# Fitting a minibinder to a terminase surface

The binder covers a mostly helical surface of a terminase large subunit domain-containing protein from Actinomycetes, where nonpolar side chains lie among charged ones. It is a 66-residue minibinder that meets the target with its second and third helices.

Target sequence: MATGPGLSAKQIDSIVEASAFLNIWEGSVRSGKTIASLLRWLGYVADPPSGGELVMVGRTRDSLARNVFGPLMNPDVFGGIAQDVHYTSGAPTATVLGRTVHALGANDAQAEPKVRGLTCAGAYVDEATTLPKSFFDQLTARCSVPGSKIFGTTLPPCPHPRTERPRTALRRPDGPPVPHPQQEGEHP

Starting binder: MDEIDKLARDLEEAKKAKGKTRKERFERVIENVAEVIAEYPDGELTPEERERLYEIAQEALAFLKE

Here is the predicted structure of the unmutated complex.
């Protein structure tokens, strides 16, 4: 199959229609966006489509552990739900709401081969835009069961987003235009 | 805030629902809580409001996984 240097809008549309419904939050690197995306992921894991595996991915397995499993297992953040998330440092899998979930770091040489061997019912992706394009393409192709969904976050592009959840492709919320006449005044 | 009070009422209505509609209502509560959290960045929700939202979502999740 032909490969390109990057994803076009046409390729993104084709992947989404064939693979999964994308639910990606844009915003500050930490904060409510990450918590919101994890809540949606947990709701999905509680009652996923039958068949297929569940996958959670970060830039590295270590960053996934700190940025995703750390909050999920912290009762100050997720309360009693934290008792239903079990992950041992360095393990290739976690238990989330009684279900086995693969834990992958996309920069690991073994990550893409592992995804190629899976049929995924769903995935959570931490900081999707930092992952290798080939890995993300493979992950979305492996989420091919009808009803499969991908949840996650991206790096924030602008300081004051107001967002709707994207369903087909990444997009950025915009605030209203600020009407000022081209002043470079940095002060009130 | 009125949004949180509404979500708490939606949770209670979900507990009364039966069959397939019941799970769908719990899922909707979780989706709506996540929407509020994403809409109102850290400085716009008090710690108490955030805790209430998390408690609502936690209860909905508990019913979903049963």
């Amino acid at each position: 199959m032909a490969t390109g240097p990057g994803l076009s809008a046409k390729q993104i549309d084709s992947i989404v229609e064939a693979s999964a419904f994308l639910n990606i939050w844009e915003g500050s690197v930490r904060s409510g966006k990450t918590i919101a995306s994890l809540l949606r992921w947990l709701g999905y894991v509680a009652d996923p489509p039958s068949g297929g595996e569940l996958v959670m991915v970060g830039r590295t397995r270590d960053s996934l552990a700190r940025n995703v499993f750390g909050p999920l297992m912290n009762p100050d953040v997720f309360g009693g739900i934290a008792q239903d998330v079990h992950y041992t440092s360095g393990a290739p899998t976690a238990t989330v709401l009684g279900r086995t979930v693969h834990a992958l770091g996309a920069n690991d040489a073994q990550a893409e081969p592992k995804v190629r061997g899976l049929t995924c019912a769903g995935a959570y992706v931490d900081e999707a835009t930092t992952l290798p394009k080939s890995f993300f393409d493979q992950l979305t192709a492996r989420c091919s069961v009808p009803g499969s969904k991908i949840f996650g976050t991206t790096l924030p592009p602008c300081p004051h987003p107001r967002t709707e959840r994207p369903r087909t492709a990444l997009r950025r919320p915009d605030g209203p235009p600020v009407p000022h006449p081209q002043q470079e005044g940095e002060h009130p | 805030m009125d949004e949180i009070d509404k979500l708490a009422r939606d949770l209670e209505e979900a507990k009364k629902a039966k069959g397939k509609t019941r799970k769908e209502r719990f899922e909707r509560v979780i989706e709506n809580v996540a929407e509020v959290i994403a809409e109102y960045p850290d400085g716009e929700l008090t710690p108490e409001e955030r805790e209430r939202l998390y408690e609502i979502a936690q209860e909905a999740l508990a019913f979903l996984k049963e």

All structures and binding changes here are computed, with none measured in the lab. Each variant is built on and compared with the baseline, the best design so far. Edits always refer to binder residues.

## The helical face around Leu39

Binder Glu27 sits near the like-charged target Asp47, while Ala34 packs against target Ala36, Leu39 and Arg40. What happens to binding in the Glu27Asp, Ala34Asp variant?

It likely goes down sharply. No reliable pose emerges, so there are no new contacts to read. Burying a charge at position 34 may be costly, but the edits are not separated. The baseline stands.

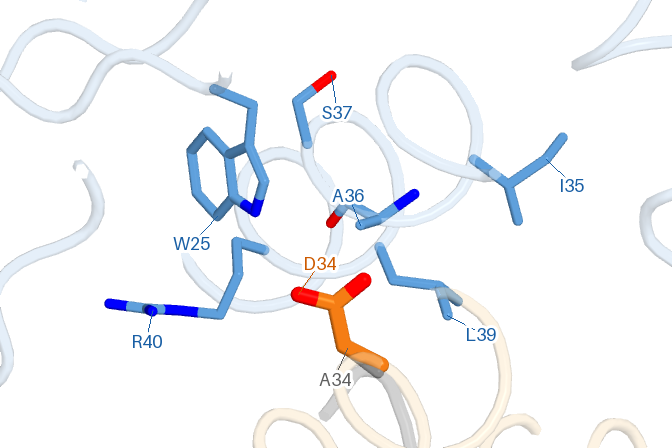
Ala34Asp beside target Ala36, Leu39 and Arg40, with the old side chain gray, the new one orange and target residues blue. Only one of the repeated predictions is pictured each time, with dashes for its possible hydrogen bonds; the discussion ignores those that don't recur across predictions.

In helix 3, Leu61 rests on target Leu42 and Ile81. Is the Leu61Met variant predicted to bind better or worse than the baseline?

Better; predicted binding improves. Met61 lies against Leu42 and Gly43, and binder Gln58 gains a hydrogen bond to the target's Gly80 backbone. Unbranched, flexible methionine may settle more easily on this surface. The edit enters the baseline.

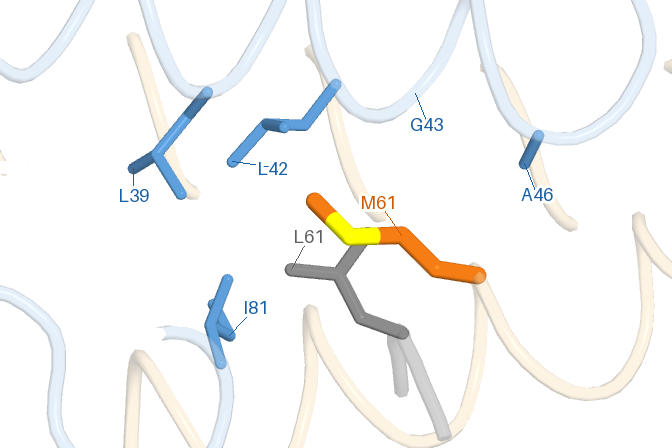
Leu61Met with target Leu42, Gly43 and Ile81.

Tyr54 touches target Ile35, Leu39, Phe78 and Ile81 and hydrogen-bonds to the Val77 backbone. What is the predicted effect of Tyr54Phe on binding?

Positive. Phe54 gives up the hydrogen bond and Ile81 but keeps Ile35, Leu39 and Phe78, while binder Met61 picks up Ile81. These greasy surroundings seem to suit a ring without a hydroxyl. The edit is kept.

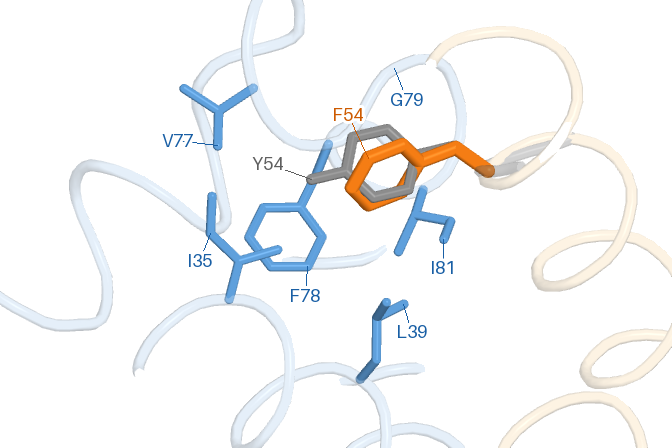
Tyr54Phe among target Ile35, Leu39, Val77, Phe78 and Ile81.

## Around Arg40 and Ala46

Neither Glu35 nor Glu39 in helix 2 holds a steady target contact in the baseline. What happens to predicted affinity when Glu35Tyr and Glu39Ser are introduced?

It falls. Tyr35 reaches target Trp25 and Ser39 grazes Pro173, but the binder shifts and its Glu31 loses a salt bridge to target Arg40. The new contacts apparently do not repay that disturbance, and neither edit is kept.

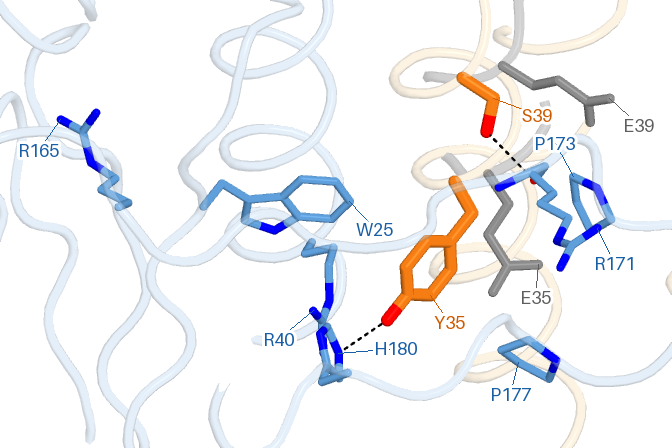
Glu35Tyr and Glu39Ser with target Trp25, Arg40 and Pro173.

Near the end of helix 3, Lys65 lies against target Ala46 and Leu97. Does Lys65Tyr leave predicted binding intact?

No, it impairs it severely. Tyr65 retains Ala46 but loses Leu97, and the pose moves. A rigid ring probably cannot follow the path of lysine's slender chain. Lys65 stays.

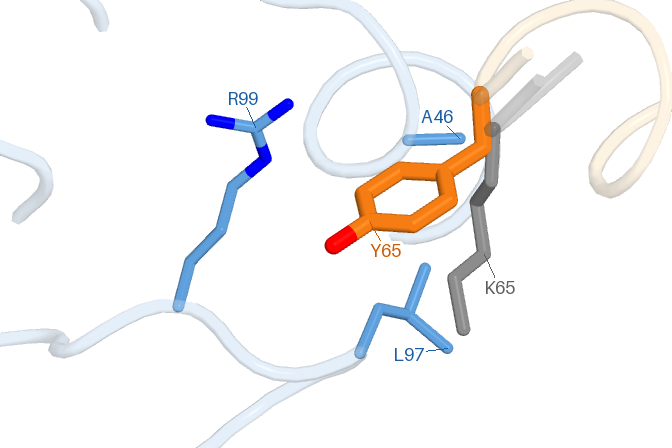
Lys65Tyr near target Ala46 and Leu97.

Glu31 packs against target Arg40 and forms a salt bridge with it, while Ala57 only brushes target Leu39. Do Glu31Asp and Ala57Leu together reduce predicted affinity?

Yes, it seems to decrease greatly, and the binder has no dependable placement. A shorter acid could reach poorly, or leucine could crowd the interface; this variant cannot tell which. Both edits are dropped.

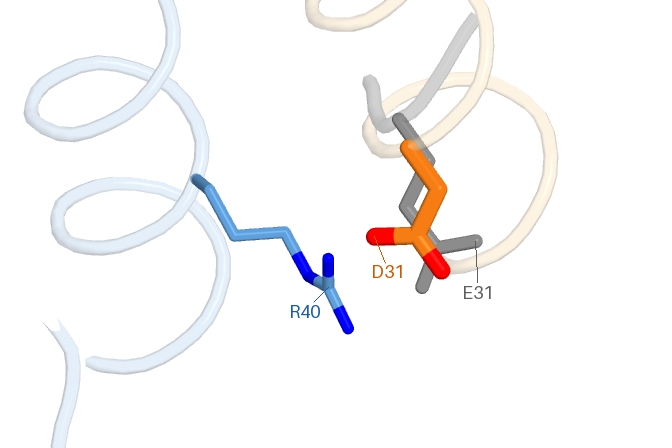
Glu31Asp beside target Arg40.

Ala34 sits against target Ala36, Leu39 and Arg40, and its neighbor Glu35 has no lasting contact. What happens to binding in the Ala34Pro, Glu35Ile variant?

It likely goes far down. Pro34 touches the same residues and Ile35 finds no steady partner. Despite some gains elsewhere, binder Lys23, Glu31 and Ile37 lose their packing on target Asp47, Arg40 and Ile35, respectively. Proline lacks the backbone NH that a helix uses and may distort helix 2, though Ile35 could contribute. The baseline is unchanged.

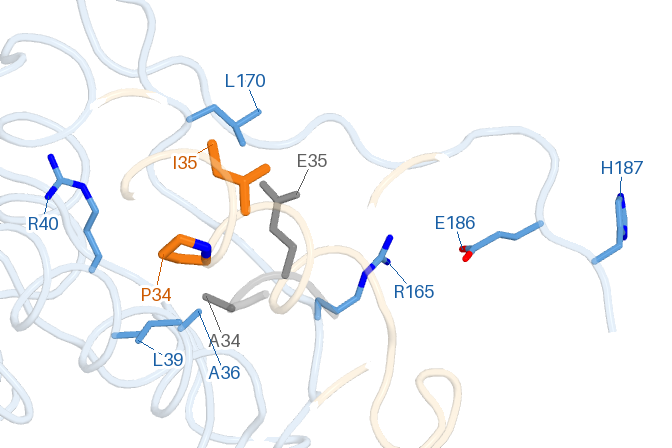
Ala34Pro and Glu35Ile with target Ala36, Leu39, Arg40 and Arg165.

Glu31 pairs with target Arg40. With Glu31Asp alone, is binding predicted to be better or worse?

Neither; it is about the same. Asp31 preserves the salt bridge and also pairs with and packs on target Arg172. Either acid seems to serve, which points to Ala57Leu as the likely problem in the earlier pair. Glu31 remains.

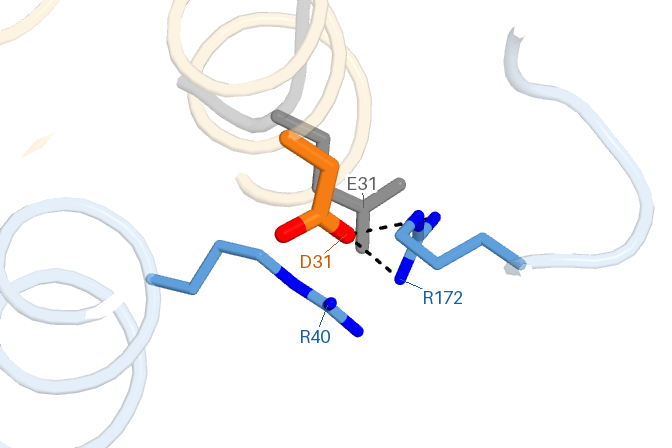
Glu31Asp with target Arg40 and Arg172.

## From the Asp84 edge to Ala36

Gln58 packs on target Gly80 and Ile81 and hydrogen-bonds to the Gly80 backbone, while Lys65 touches Ala46 and Leu97. What is the predicted effect of Gln58His with Lys65Met?

Positive. His58 keeps the packing and now hydrogen-bonds to target Asp84 instead. Met65 holds both Ala46 and Leu97, although binder Met61 leaves Gly43. Histidine may suit the acidic edge, and methionine offers a lysine-like shape without the charge. Both join the baseline, with their separate shares unknown.

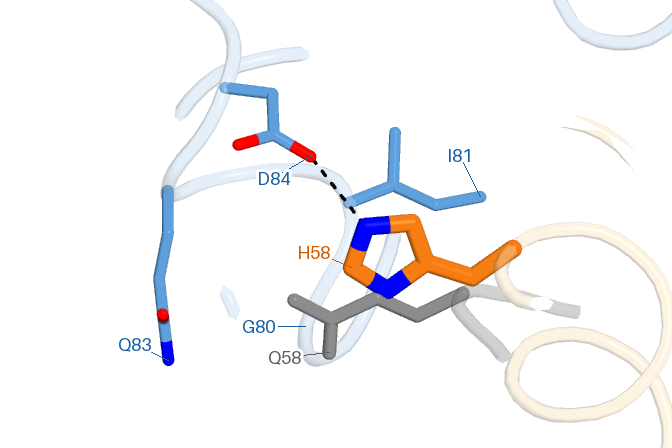
Gln58His with target Gly80, Ile81 and Asp84.

Ala34 still nestles against target Ala36, Leu39 and Arg40. What happens to predicted affinity with Ala34Met?

It falls steeply. Met34 touches Trp25 and Ala36, losing Leu39 and Arg40 as the binder shifts. This single edit suggests that the site has too little room for a long side chain. Alanine stays.

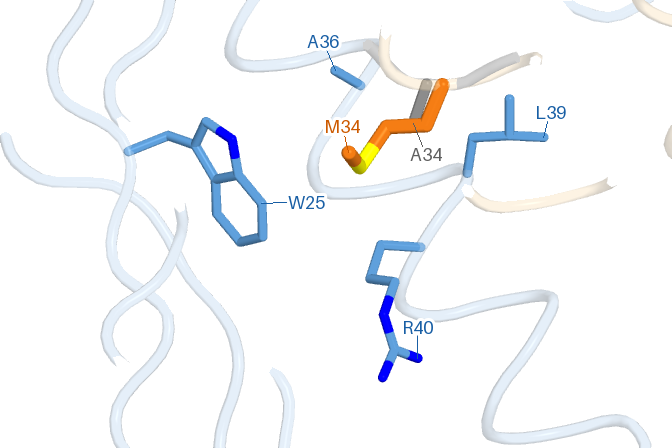
Ala34Met with target Trp25, Ala36, Leu39 and Arg40.

In the present baseline, Glu31 still packs and pairs with target Arg40. Does Glu31Asp leave predicted binding intact here?

Yes, essentially untouched. Asp31 keeps both interactions and adds a hydrogen bond to Arg40 involving the backbone. Again the acid's length appears to matter little, and the edit is not adopted.

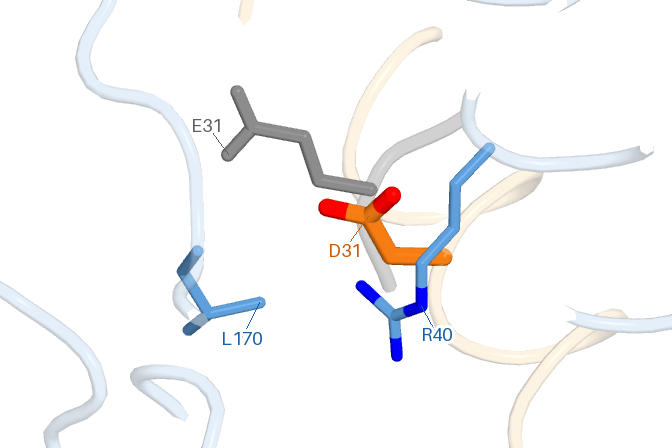
Glu31Asp with target Arg40 and Leu170.

## Helix 2 along Trp25 and Ala36

Ile37 contacts target Gly32 and Ile35, and Ala38 contacts target Lys33. Do Ile37Phe and Ala38Leu reduce predicted affinity?

No, it seems to increase. Phe37 covers Ile35 and Leu39, Leu38 spans Trp25, Lys33 and Ala36, and binder Phe54 gains target Val77. Broader nonpolar packing plausibly outweighs the loss of the salt bridge between binder Glu31 and target Arg40. The edits are carried forward together, and neither can take sole credit.

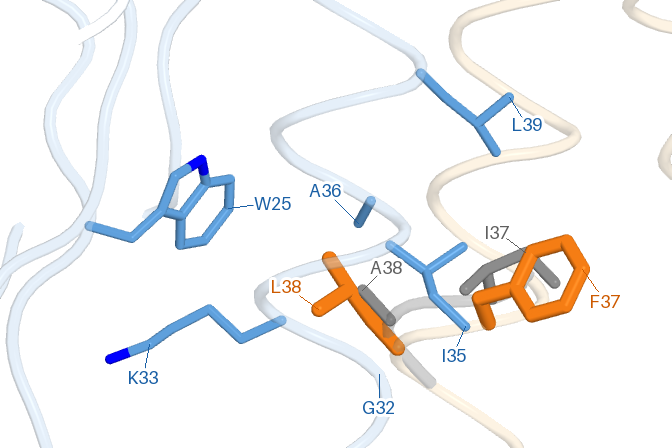
Ile37Phe and Ala38Leu with target Trp25, Lys33, Ile35, Ala36 and Leu39.

Leu38 now rests on target Trp25, Lys33 and Ala36, and Leu64 in helix 3 rests on Ala46. What happens to binding in the Leu38Phe, Leu64Phe variant?

It likely drops a long way. Phe38 adds target Gly32 and Pro166, and Phe64 adds Asp47, but the pose changes. One or both rings may be too bulky for the earlier fit, so wider contact need not help. Both leucines stay.

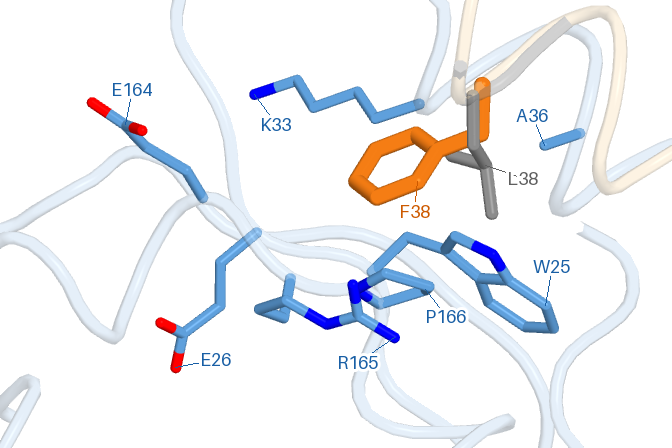
Leu38Phe with target Trp25, Lys33, Ala36 and Pro166, the old binder superimposed on the new pose.

Ala34 keeps its place against target Ala36, Leu39 and Arg40. Is the Ala34Ser variant expected to bind better or worse?

Neither; expected binding is about level. Ser34 retains those contacts and hydrogen-bonds to the Ala36 backbone, while binder Asp42 gains a salt bridge to target Arg30. Serine is probably small enough to fit, but the added bonds bring no clear benefit. The baseline keeps alanine.

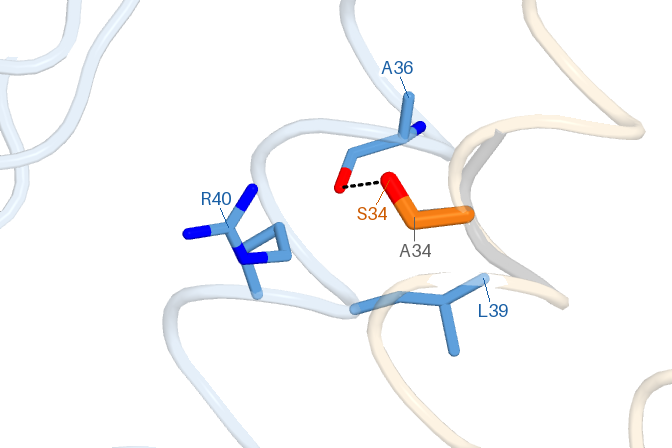
Ala34Ser with target Ala36, Leu39 and Arg40, the old binder superimposed on the new pose.

Lys23 packs against target Asp47 in a salt bridge, and Ala34 meets target Ala36, Leu39 and Arg40. What is the predicted effect of Lys23Arg with Ala34Val?

Negative. Both new residues keep the old partners, yet the binder shifts. Its Glu31 regains the Arg40 salt bridge, and Met61 trades target Ile81 for Gly43. Branched valine may crowd position 34, but the contacts give no clear explanation and Arg23 is not tested alone. Neither edit is kept.

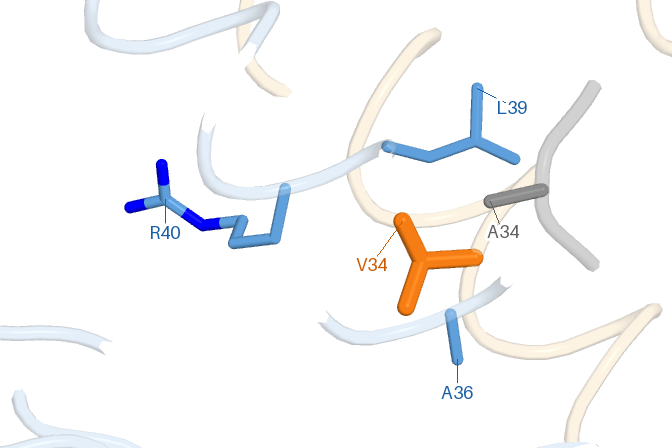
Ala34Val against target Ala36, Leu39 and Arg40.

## The whole interface

The best design carries Ile37Phe, Ala38Leu, Tyr54Phe, Gln58His, Leu61Met and Lys65Met. It is predicted to bind far better than the starting binder, with a confidently modelled interface.

Final binder: MDEIDKLARDLEEAKKAKGKTRKERFERVIENVAEVFLEYPDGELTPEERERLFEIAHEAMAFLME

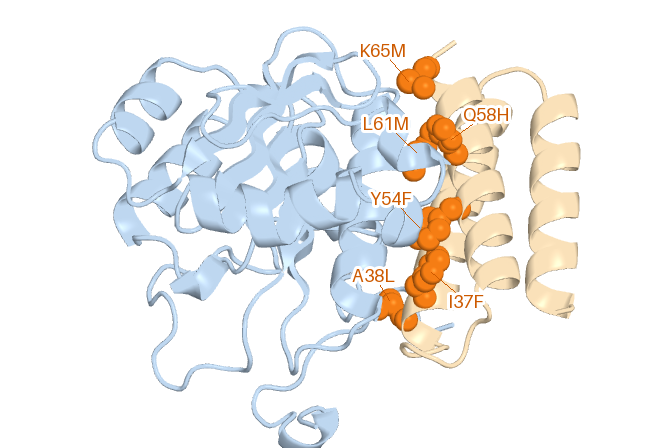
The final complex, with the target pale blue, the binder pale orange and side chains that differ from the start as orange spheres.

The predictions favor a nonpolar center, with binder Phe37 and Phe54 over target Ile35 and Leu39, and Leu38 against Trp25, Lys33 and Ala36. They favor flexible methionines at binder position 61, on target Leu42 and Ile81, and at 65, on Ala46 and Leu97. Position 34 appears to need a very small residue, alanine or serine.

At the rim, the favored design pairs binder His58 with target Asp84 and Lys23 with Asp47, while Arg50 hydrogen-bonds to the target's Val77 backbone. Either acid is tolerated at binder position 31, beside target Arg40.

The predictions argue against methionine at binder position 34, tyrosine at 65 and probably leucine at 57. Aspartate, proline or valine at 34, phenylalanine at 38 and 64, and Tyr35 with Ser39 are also suspect, though each appears only in a paired edit. Overall, they favor adding nonpolar contact where it fits without shifting the binder.